# A nanobody against a PqqD family protein

## The starting complex

The starting design was a 126-residue nanobody (VHH) directed at an HPr-rel-A system PqqD family protein from unclassified Candidatus Cloacimonadota. Nothing was assayed: every structure and every effect on binding was a model's prediction. Residues are numbered sequentially along each chain, not by an antibody scheme.

Target sequence: MKTDKMKQLAISENGFIFDPETGYSYNVNETGHAIFKLLQKGMDKEAIAEQVIAEFDISKDHFDNDYEHFIQMLEALDLVEED

Starting nanobody: EVQLQASGGGLVQAGGSLRLSCAASGRGVSSKPMAWFRQAPGKEREFVTAIDSRAFISSYTDSVKGRFTISRDNAKNTVYLEMNSLKPEDTAVYYCATARLGSKGLILPPERVDYWGQGTQVTVSS

Predicted starting complex, target first:
């Protein structure tokens, strides 16, 4: 997974992102915000899972579904690229 | 098979607020992204905002950022548009819509819309 584009974007404490190349703005929910920040730090899915599961008190299956959905949405916005 | 009913439009003064609702029904509607478009007199229908099926990400066109907020309540199959700090330029018929399944469901050209709701008129007076 290539994250070069999303690493160039700033995300606010409220989950707001502005993309100056497209002019679109985005808002991400609390879980998406946490995943986004950890992806920007270069963490892999397993490391992100440990932190998000602990922070949000959710099951591993719940995290896996949320993570896969969020990655698909980031791909649909051209913010990440899969291999 | 999907039906969308938009409501909540009206006349409001500049600086005011409105809340639009879009009640959705039909097979698979809770698994689809939802969007708002608008069409001002003499203009083409334009994208305003969208939200994914699980409300992880919402997207906004530049002219409404910071003023409009999209949300959804999947228990009610309803999507909302909170419009604040309204300007005369926001005057339009507002349409709710759902995207076809695919990788680009959060920024939609009108050609990728699967279903359109009936429009609701928003008029902002100066």
């Amino acid at each position: 997974m290539k994250t070069d584009k999303m690493k160039q974007l700033a995300i606010s404490e409220n989950g707001f992102i502005f993309d100056p190349e497209t002019g679109y703005s985005y808002n991400v929910n609390e879980t998406g915000h946490a995943i986004f920040k950890l992806l920007q730090k270069g963490m892999d899915k397993e490391a992100i899972a440990e932190q998000v599961i602990a922070e949000f008190d959710i099951s591993k299956d719940h995290f896996d579904n949320d993570y896969e959905h969020f990655i698909q949405m980031l791909e649909a916005l051209d913010l990440v690229e899969e291999d | 098979e999907v039906q969308l009913q938009a409501s909540g439009g009206g006349l409001v003064q500049a600086g005011g607020s409105l809340r639009l609702s879009c009640a959705a029904s039909g097979r698979g509607v809770s698994s689809k992204p939802m969007a708002w478009f608008r069409q001002a007199p003499g203009k083409e229908r334009e994208f305003v905002t969208a939200i994914d099926s699980r409300a992880f990400i919402s997207s906004y066109t530049d002219s409404v950022k910071g003023r409009f907020t999209i949300s959804r309540d999947n228990a009610k199959n309803t999507v909302y548009l909170e419009m604040n700090s309204l300007k005369p330029e926001d005057t339009a018929v507002y349409y709710c819509a759902t995207a076809r399944l695919g990788s680009k469901g959060l920024i939609l050209p009108p050609e990728r819309v699967d279903y359109w709701g009936q429009g609701t008129q928003v008029t902002v007076s100066s």

The nanobody lay across a strand and a helical face of the target. Its S58 and Y60 paired backbone to backbone with target N27 and S25, while its A55 and F56 hydrogen-bonded to target N29. Binder F56 and I57 reached into a largely hydrophobic surface that included target Y26, F70, M73 and L77, and binder R54 formed a salt bridge with target D66. From CDR3, L106 and I107 rested on target L77.

Each round applied one or more swaps to the best design so far, the current lead.

## CDR3 and CDR2 along the helical face

Round 1 made the swap K104S in CDR3, where the lysine only grazed target A76 and D78. Scored against the target, the variant showed a predicted gain in affinity and became the current lead. The serine was just as peripheral, brushing target M73 and A76. Shedding a long, flexible side chain that did little may have helped, but the contacts offered no clear explanation.

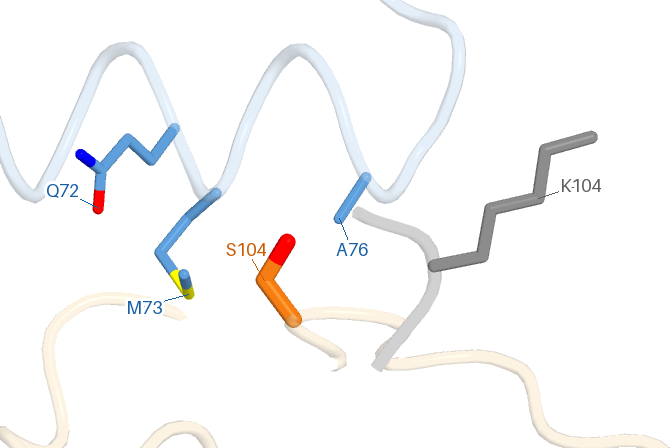
K104S near target Q72, M73 and A76, with the old binder laid onto the new pose, the old side chain gray, the new one orange and target residues blue. Only one of the repeated predictions is pictured each time, with dashes for its possible hydrogen bonds; the text goes by what most predictions agree on, which may be fewer bonds.

Round 2 combined R54Q/F56H/G105M. Besides its salt bridge, R54 had lain on target H69 and bonded to the backbone of N65. F56 had covered target N29, T31, G32, D66, H69 and F70, and G105 had skimmed A76. Introducing these swaps sharply lowered the predicted affinity, and they were dropped. The variant could not be placed reliably on the target. Losing a charge pair and making a packed ring more polar were both plausible causes, though no swap could be singled out.

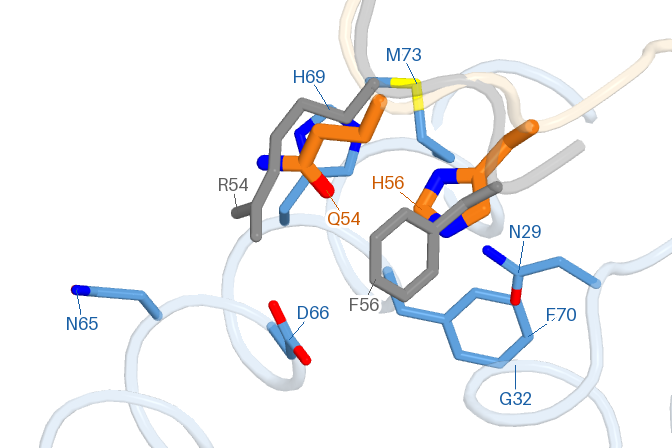
F56H and R54Q, with the variant laid onto the earlier pose beside target N29, G32, N65, D66, H69, F70 and M73.

Round 3 tried F56L/S103R/L108R. F56 occupied the site just described, whereas S103 and L108 had no lasting contact with the target. With this combination, predicted binding got better, and all three swaps passed into the current lead.

L56 kept the backbone bond to target N29 and packed against T31, D66 and F70, so an aromatic ring was evidently not essential. R103 stayed out of contact. R108 lay against target Y24 and L77 and hydrogen-bonded to Y26 and the L77 backbone. Arginine suits such a site, since its long stem can pack while its tip donates hydrogen bonds. Elsewhere, binder I107 gained target M73, and binder D52 lost a bond to H69. This round alone could not divide the credit.

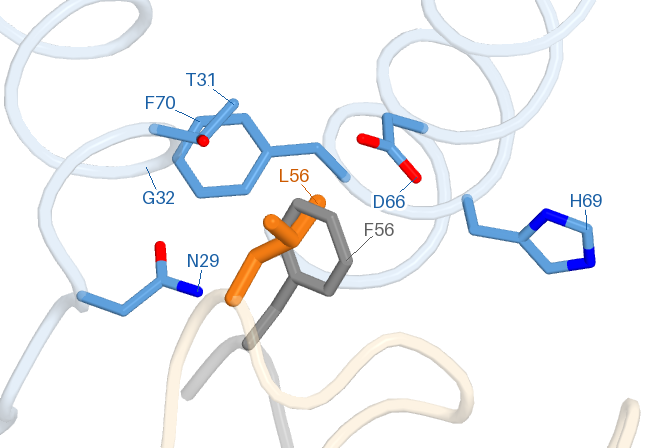
F56L among target N29, T31, G32, D66, H69 and F70.

Round 4 tested A55D/L56S/I107K. The backbones of A55 and L56 held target N29, the leucine side chain met T31, D66 and F70, and I107 covered M73 and A76. In the modelled complex, the variant bound far less favorably than the current lead, and it was discarded. No dependable pose emerged. Placing polar or charged groups at three nonpolar positions probably removed too much hydrophobic packing, although their separate costs were unknown.

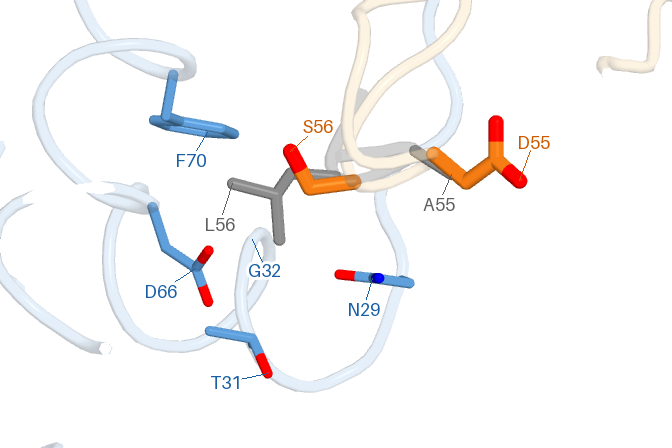
L56S and A55D beside target N29, T31, G32, D66 and F70.

## Around target M73 and A76

Round 5 made L106I, at a leucine that by then only grazed target A76. With this swap, the predicted complex was about as tight as before, and the leucine was retained. Isoleucine made the same glancing contact, while binder P33 gained packing on target M73 and the G105 backbone bonded to target D78. Side-chain branching seemed to matter little at so lightly engaged a position.

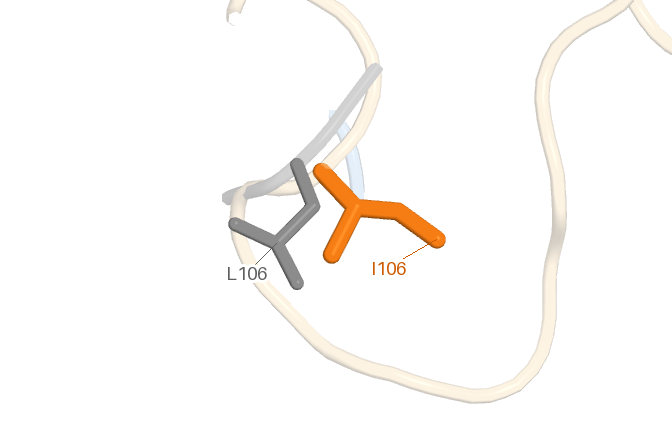
L106I, with no target residue close enough to be drawn.

Round 6 brought together A55G/I107R/R108L. A55 bonded to target N29 through its backbone, I107 rested on M73 and A76, and R108 engaged Y24, Y26 and L77. The prediction marked this set as a heavy loser for binding, and the current lead stood. G55 kept the backbone bond, but R107 packed on target Y24 instead of the helix, and L108 made no steady contact. An arginine one position earlier apparently could not replace the original arrangement, though the three swaps were not separable here.

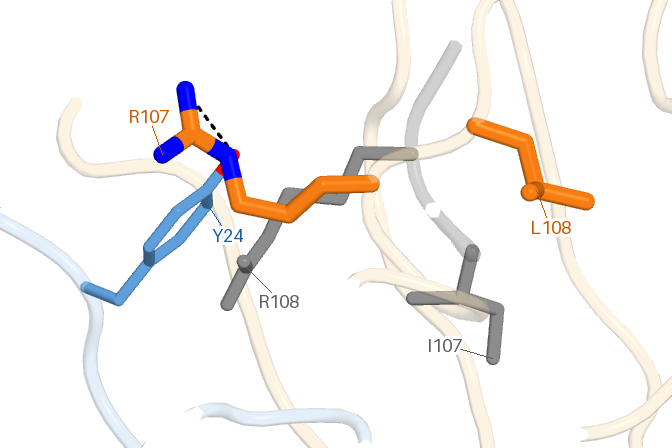
I107R and R108L near target Y24, with the old binder laid onto the new pose.

Round 7 turned to CDR1 with P33L, where the proline lightly touched target M73. Scored against the target, this variant showed a large predicted loss in affinity and was rejected. Leucine did pack on M73, but binder I107 lost its own contact with that methionine. The larger side chain may have displaced a useful neighbor, or the loop may have needed proline's rigidity.

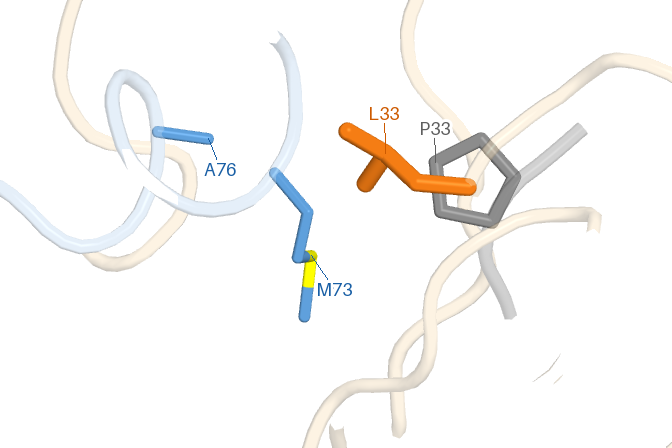
P33L beside target M73 and A76.

Round 8 made G105E, at a glycine whose backbone hydrogen-bonded to that of target A76. Introducing the glutamate greatly lowered the predicted affinity, so glycine stayed. E105 merely brushed A76, binder I107 came away from that alanine, and binder R108 lost its bond to the target L77 backbone. Glycine can adopt backbone angles that other residues resist, and it probably let CDR3 fit around the end of the helix.

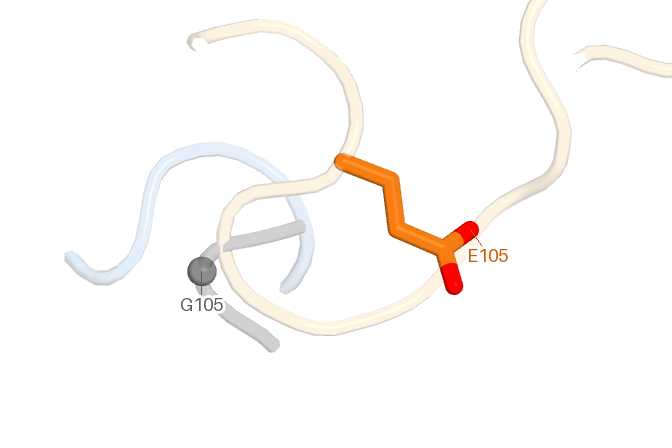
G105E, with the old binder laid onto the new pose and no target residue close enough to be drawn.

## Binder positions 54 and 108 and their surroundings

Round 9 tested R54Y. In the current lead, the arginine's steady contact was with target H69. When it came to tyrosine, predicted binding got much worse, and the swap was dropped. The ring packed on target N65 as well as H69, so lost packing did not explain the result. More likely, a positive charge was valuable near target D66, the arginine's salt-bridge partner in the starting design.

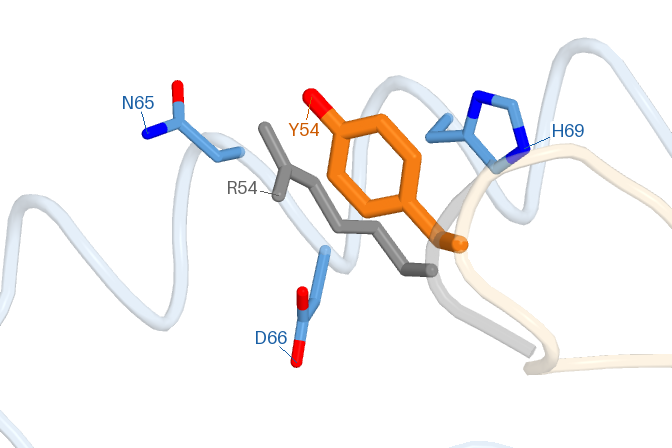
R54Y beside target N65, D66 and H69.

Round 10 reversed a charge with R108E, replacing the arginine that packed on target Y24 and L77 and bonded to Y26 and the L77 backbone. In the modelled complex, the variant bound far less favorably than the current lead, which was kept. Glutamate made no lasting contact, and binder S59 and I107 lost their packing on target L77 and M73, respectively. A carboxylate is shorter and cannot donate a hydrogen bond to a backbone carbonyl, which probably left the site unsatisfied.

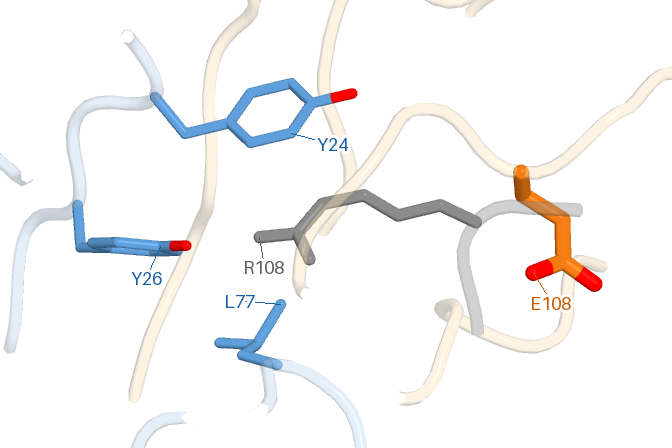
R108E with target Y24, Y26 and L77.

Round 11 put a neutral amide in place of the same arginine, with R108Q. The predicted complex was much weaker, and the swap was not kept. Glutamine also failed to engage the target, and binder L56 lost its packing on target T31. Since an amide can donate hydrogen bonds, that ability alone seemed insufficient without arginine's reach or charge.

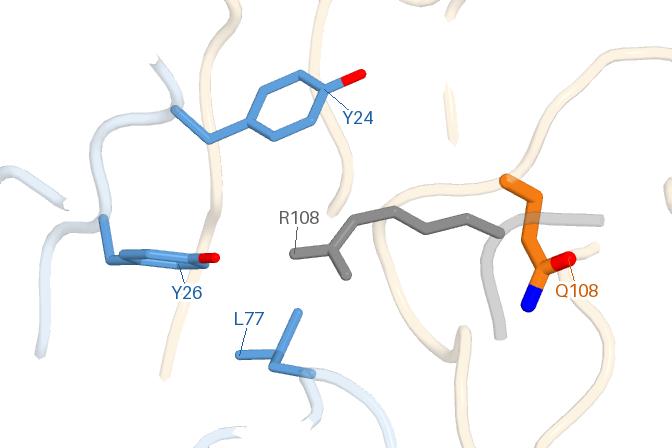
R108Q with target Y24, Y26 and L77.

Round 12 combined L101I/G105P/R108Q. L101 had packed on target Q72, G105 had bonded to the A76 backbone, and R108 had held its site on Y24, Y26 and L77. By prediction, the trio was a heavy loser for binding, and it was set aside. I101 packed on target M73, but P105 and Q108 made no steady contact, and binder I107 shifted from the helix to target Y24. Proline restricts the backbone and lacks an amide hydrogen, which may have distorted the loop. R108Q had already been costly alone, however, so the effects of its partners remained uncertain.

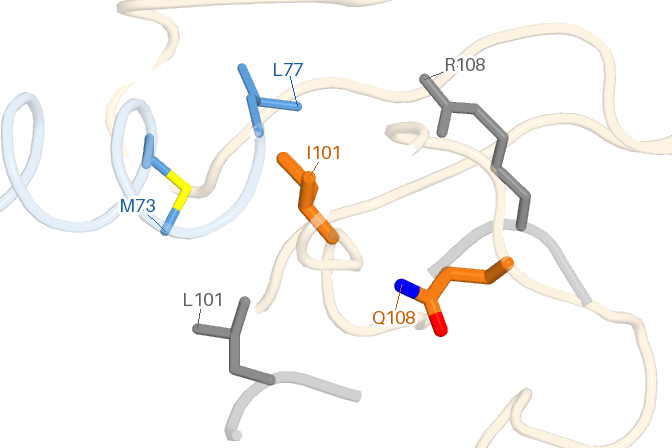
R108Q and L101I near target M73 and L77, with the old binder laid onto the new pose.

Round 13 made R108L alone, restoring the starting residue in place of the arginine on target Y24, Y26 and L77. Scored against the target, the variant showed a large predicted loss in affinity and was rejected. Leucine again found no steady partner, and a regained bond between binder D52 and target H69 did not compensate. This reversal isolated the arginine and suggested that it had contributed substantially in round 3.

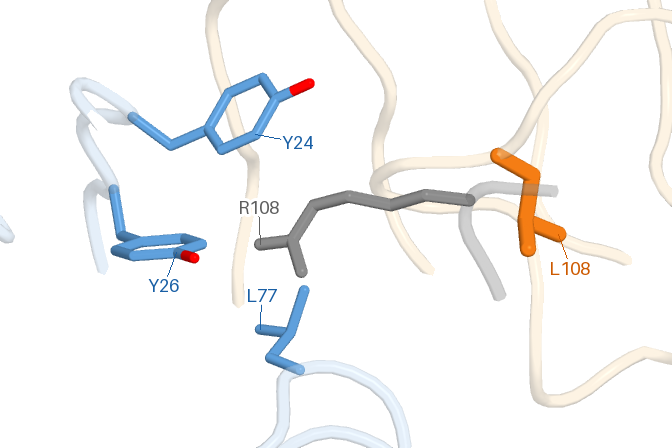
R108L with target Y24, Y26 and L77.

Round 14 tried R54H at the arginine lying on target H69. Introducing histidine lowered the predicted affinity greatly, and arginine was retained. H54 hydrogen-bonded to target N65 and packed on D66 and H69, yet these local gains were not enough. Histidine is mostly uncharged at neutral pH, so the result, like that for tyrosine, pointed to a preference for a long, positive side chain.

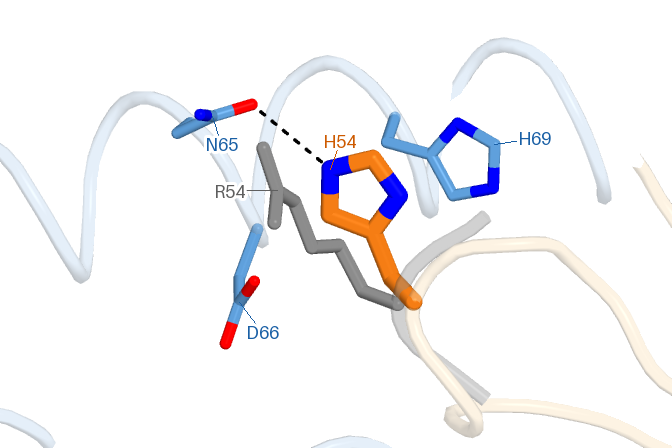
R54H beside target N65, D66 and H69.

Round 15 made R108M, again replacing the arginine that spanned target Y24, Y26 and L77. With methionine, predicted binding got much worse, and the current lead stood. M108 made no lasting contact, and binder I57 and S59 lost their packing on target L77, although binder L106 moved onto it. Methionine resembles arginine's flexible stem but lacks its charged, hydrogen-bonding tip. Taken together, the swaps here implied that length and tip were needed in one side chain.

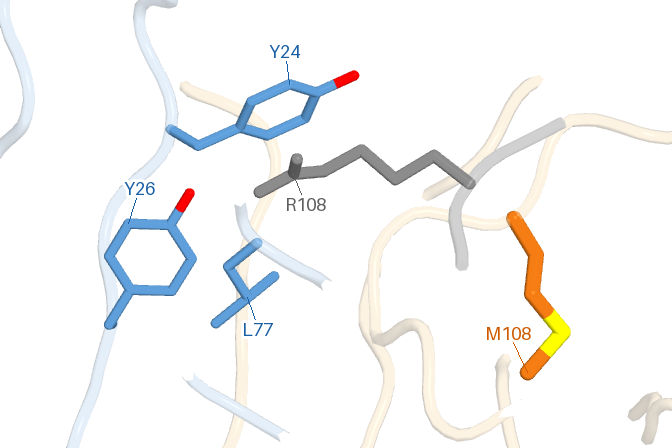
R108M with target Y24, Y26 and L77.

## The bases of CDR3 and CDR2

Round 16 made A99W near the start of CDR3, where the alanine had no steady target contact. In the modelled complex, the variant bound more favorably than the current lead and replaced it. Tryptophan made no steady contact either, but binder I107 gained packing on target L77 while binder L101 left target Q72. The bulky ring may have braced CDR3 from within the nanobody, an indirect effect that the contacts could not establish.

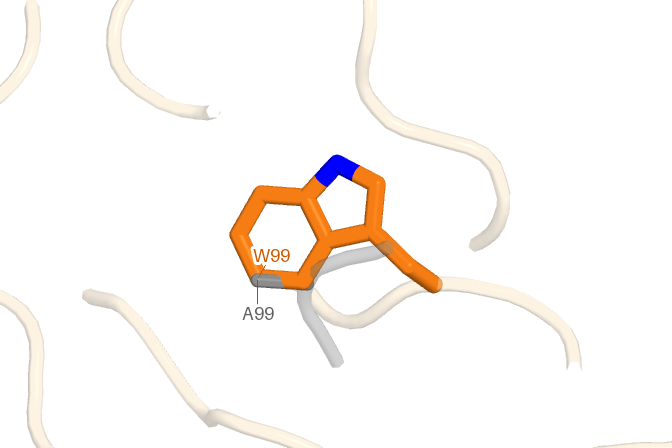
A99W, with no target residue close enough to be drawn.

Round 17 tested D52N, at an aspartate packed against target M73. With this swap, the predicted complex was essentially no different in strength, and the aspartate stayed. Asparagine kept the M73 contact, although binder I57 lost its packing on target Y26 and L77. The similar shapes of the two residues seemed to matter more than the charge.

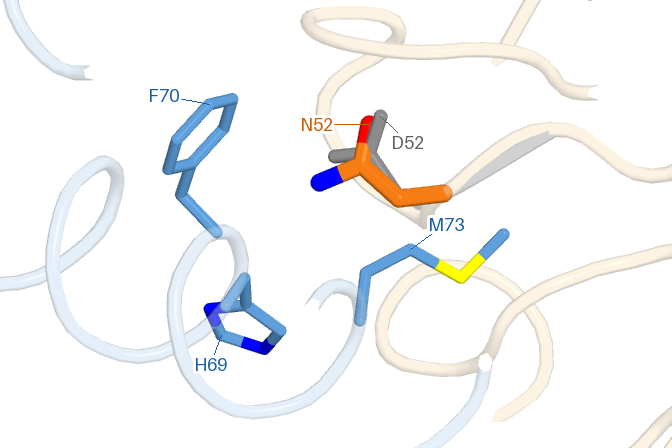
D52N beside target H69, F70 and M73.

## The assembled interface

The best design overall came from round 16 and carried F56L/A99W/S103R/K104S/L108R. It was predicted to bind far better than the starting nanobody, with a confidently modelled interface.

Final nanobody: EVQLQASGGGLVQAGGSLRLSCAASGRGVSSKPMAWFRQAPGKEREFVTAIDSRALISSYTDSVKGRFTISRDNAKNTVYLEMNSLKPEDTAVYYCATWRLGRSGLIRPPERVDYWGQGTQVTVSS

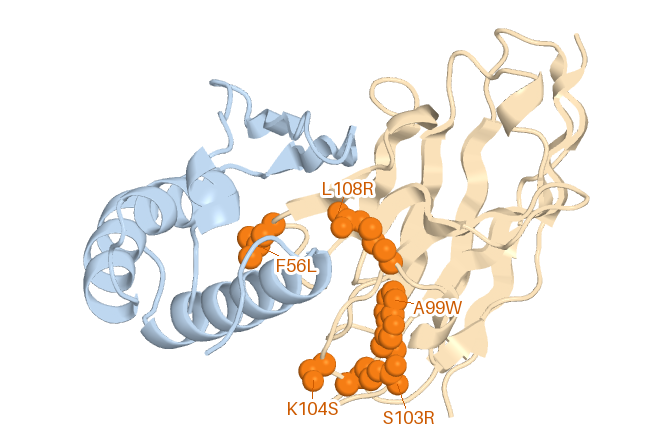
The whole final complex, with the target pale blue, the binder pale orange and the side chains that differ from the start as orange spheres.

## What the target wants from a binder

The predictions favored a hydrophobic center with an arginine on either side. In the final design, binder L56, I57 and I107 together covered target Y26, V28, F70, M73, A76 and L77. Alongside them, the backbones of binder residues 55, 56, 58 and 60 hydrogen-bonded to target N29, N27 and S25. Binder R54 met target H62, D66 and H69, while binder R108 gripped target Y24, Y26 and L77. No replacement tried for either arginine preserved predicted affinity.

The predictions also favored keeping the binder's G105 and P33, and accepted tryptophan at 99 and serine at 104 as improvements, probably indirect ones. Conservative swaps at 52 and 106 made little difference. They argued against shortening or neutralizing either arginine, and against added bulk at 33 or 105. Polar residues at 56 and 107 also looked unfavorable, although these were tested only in combination.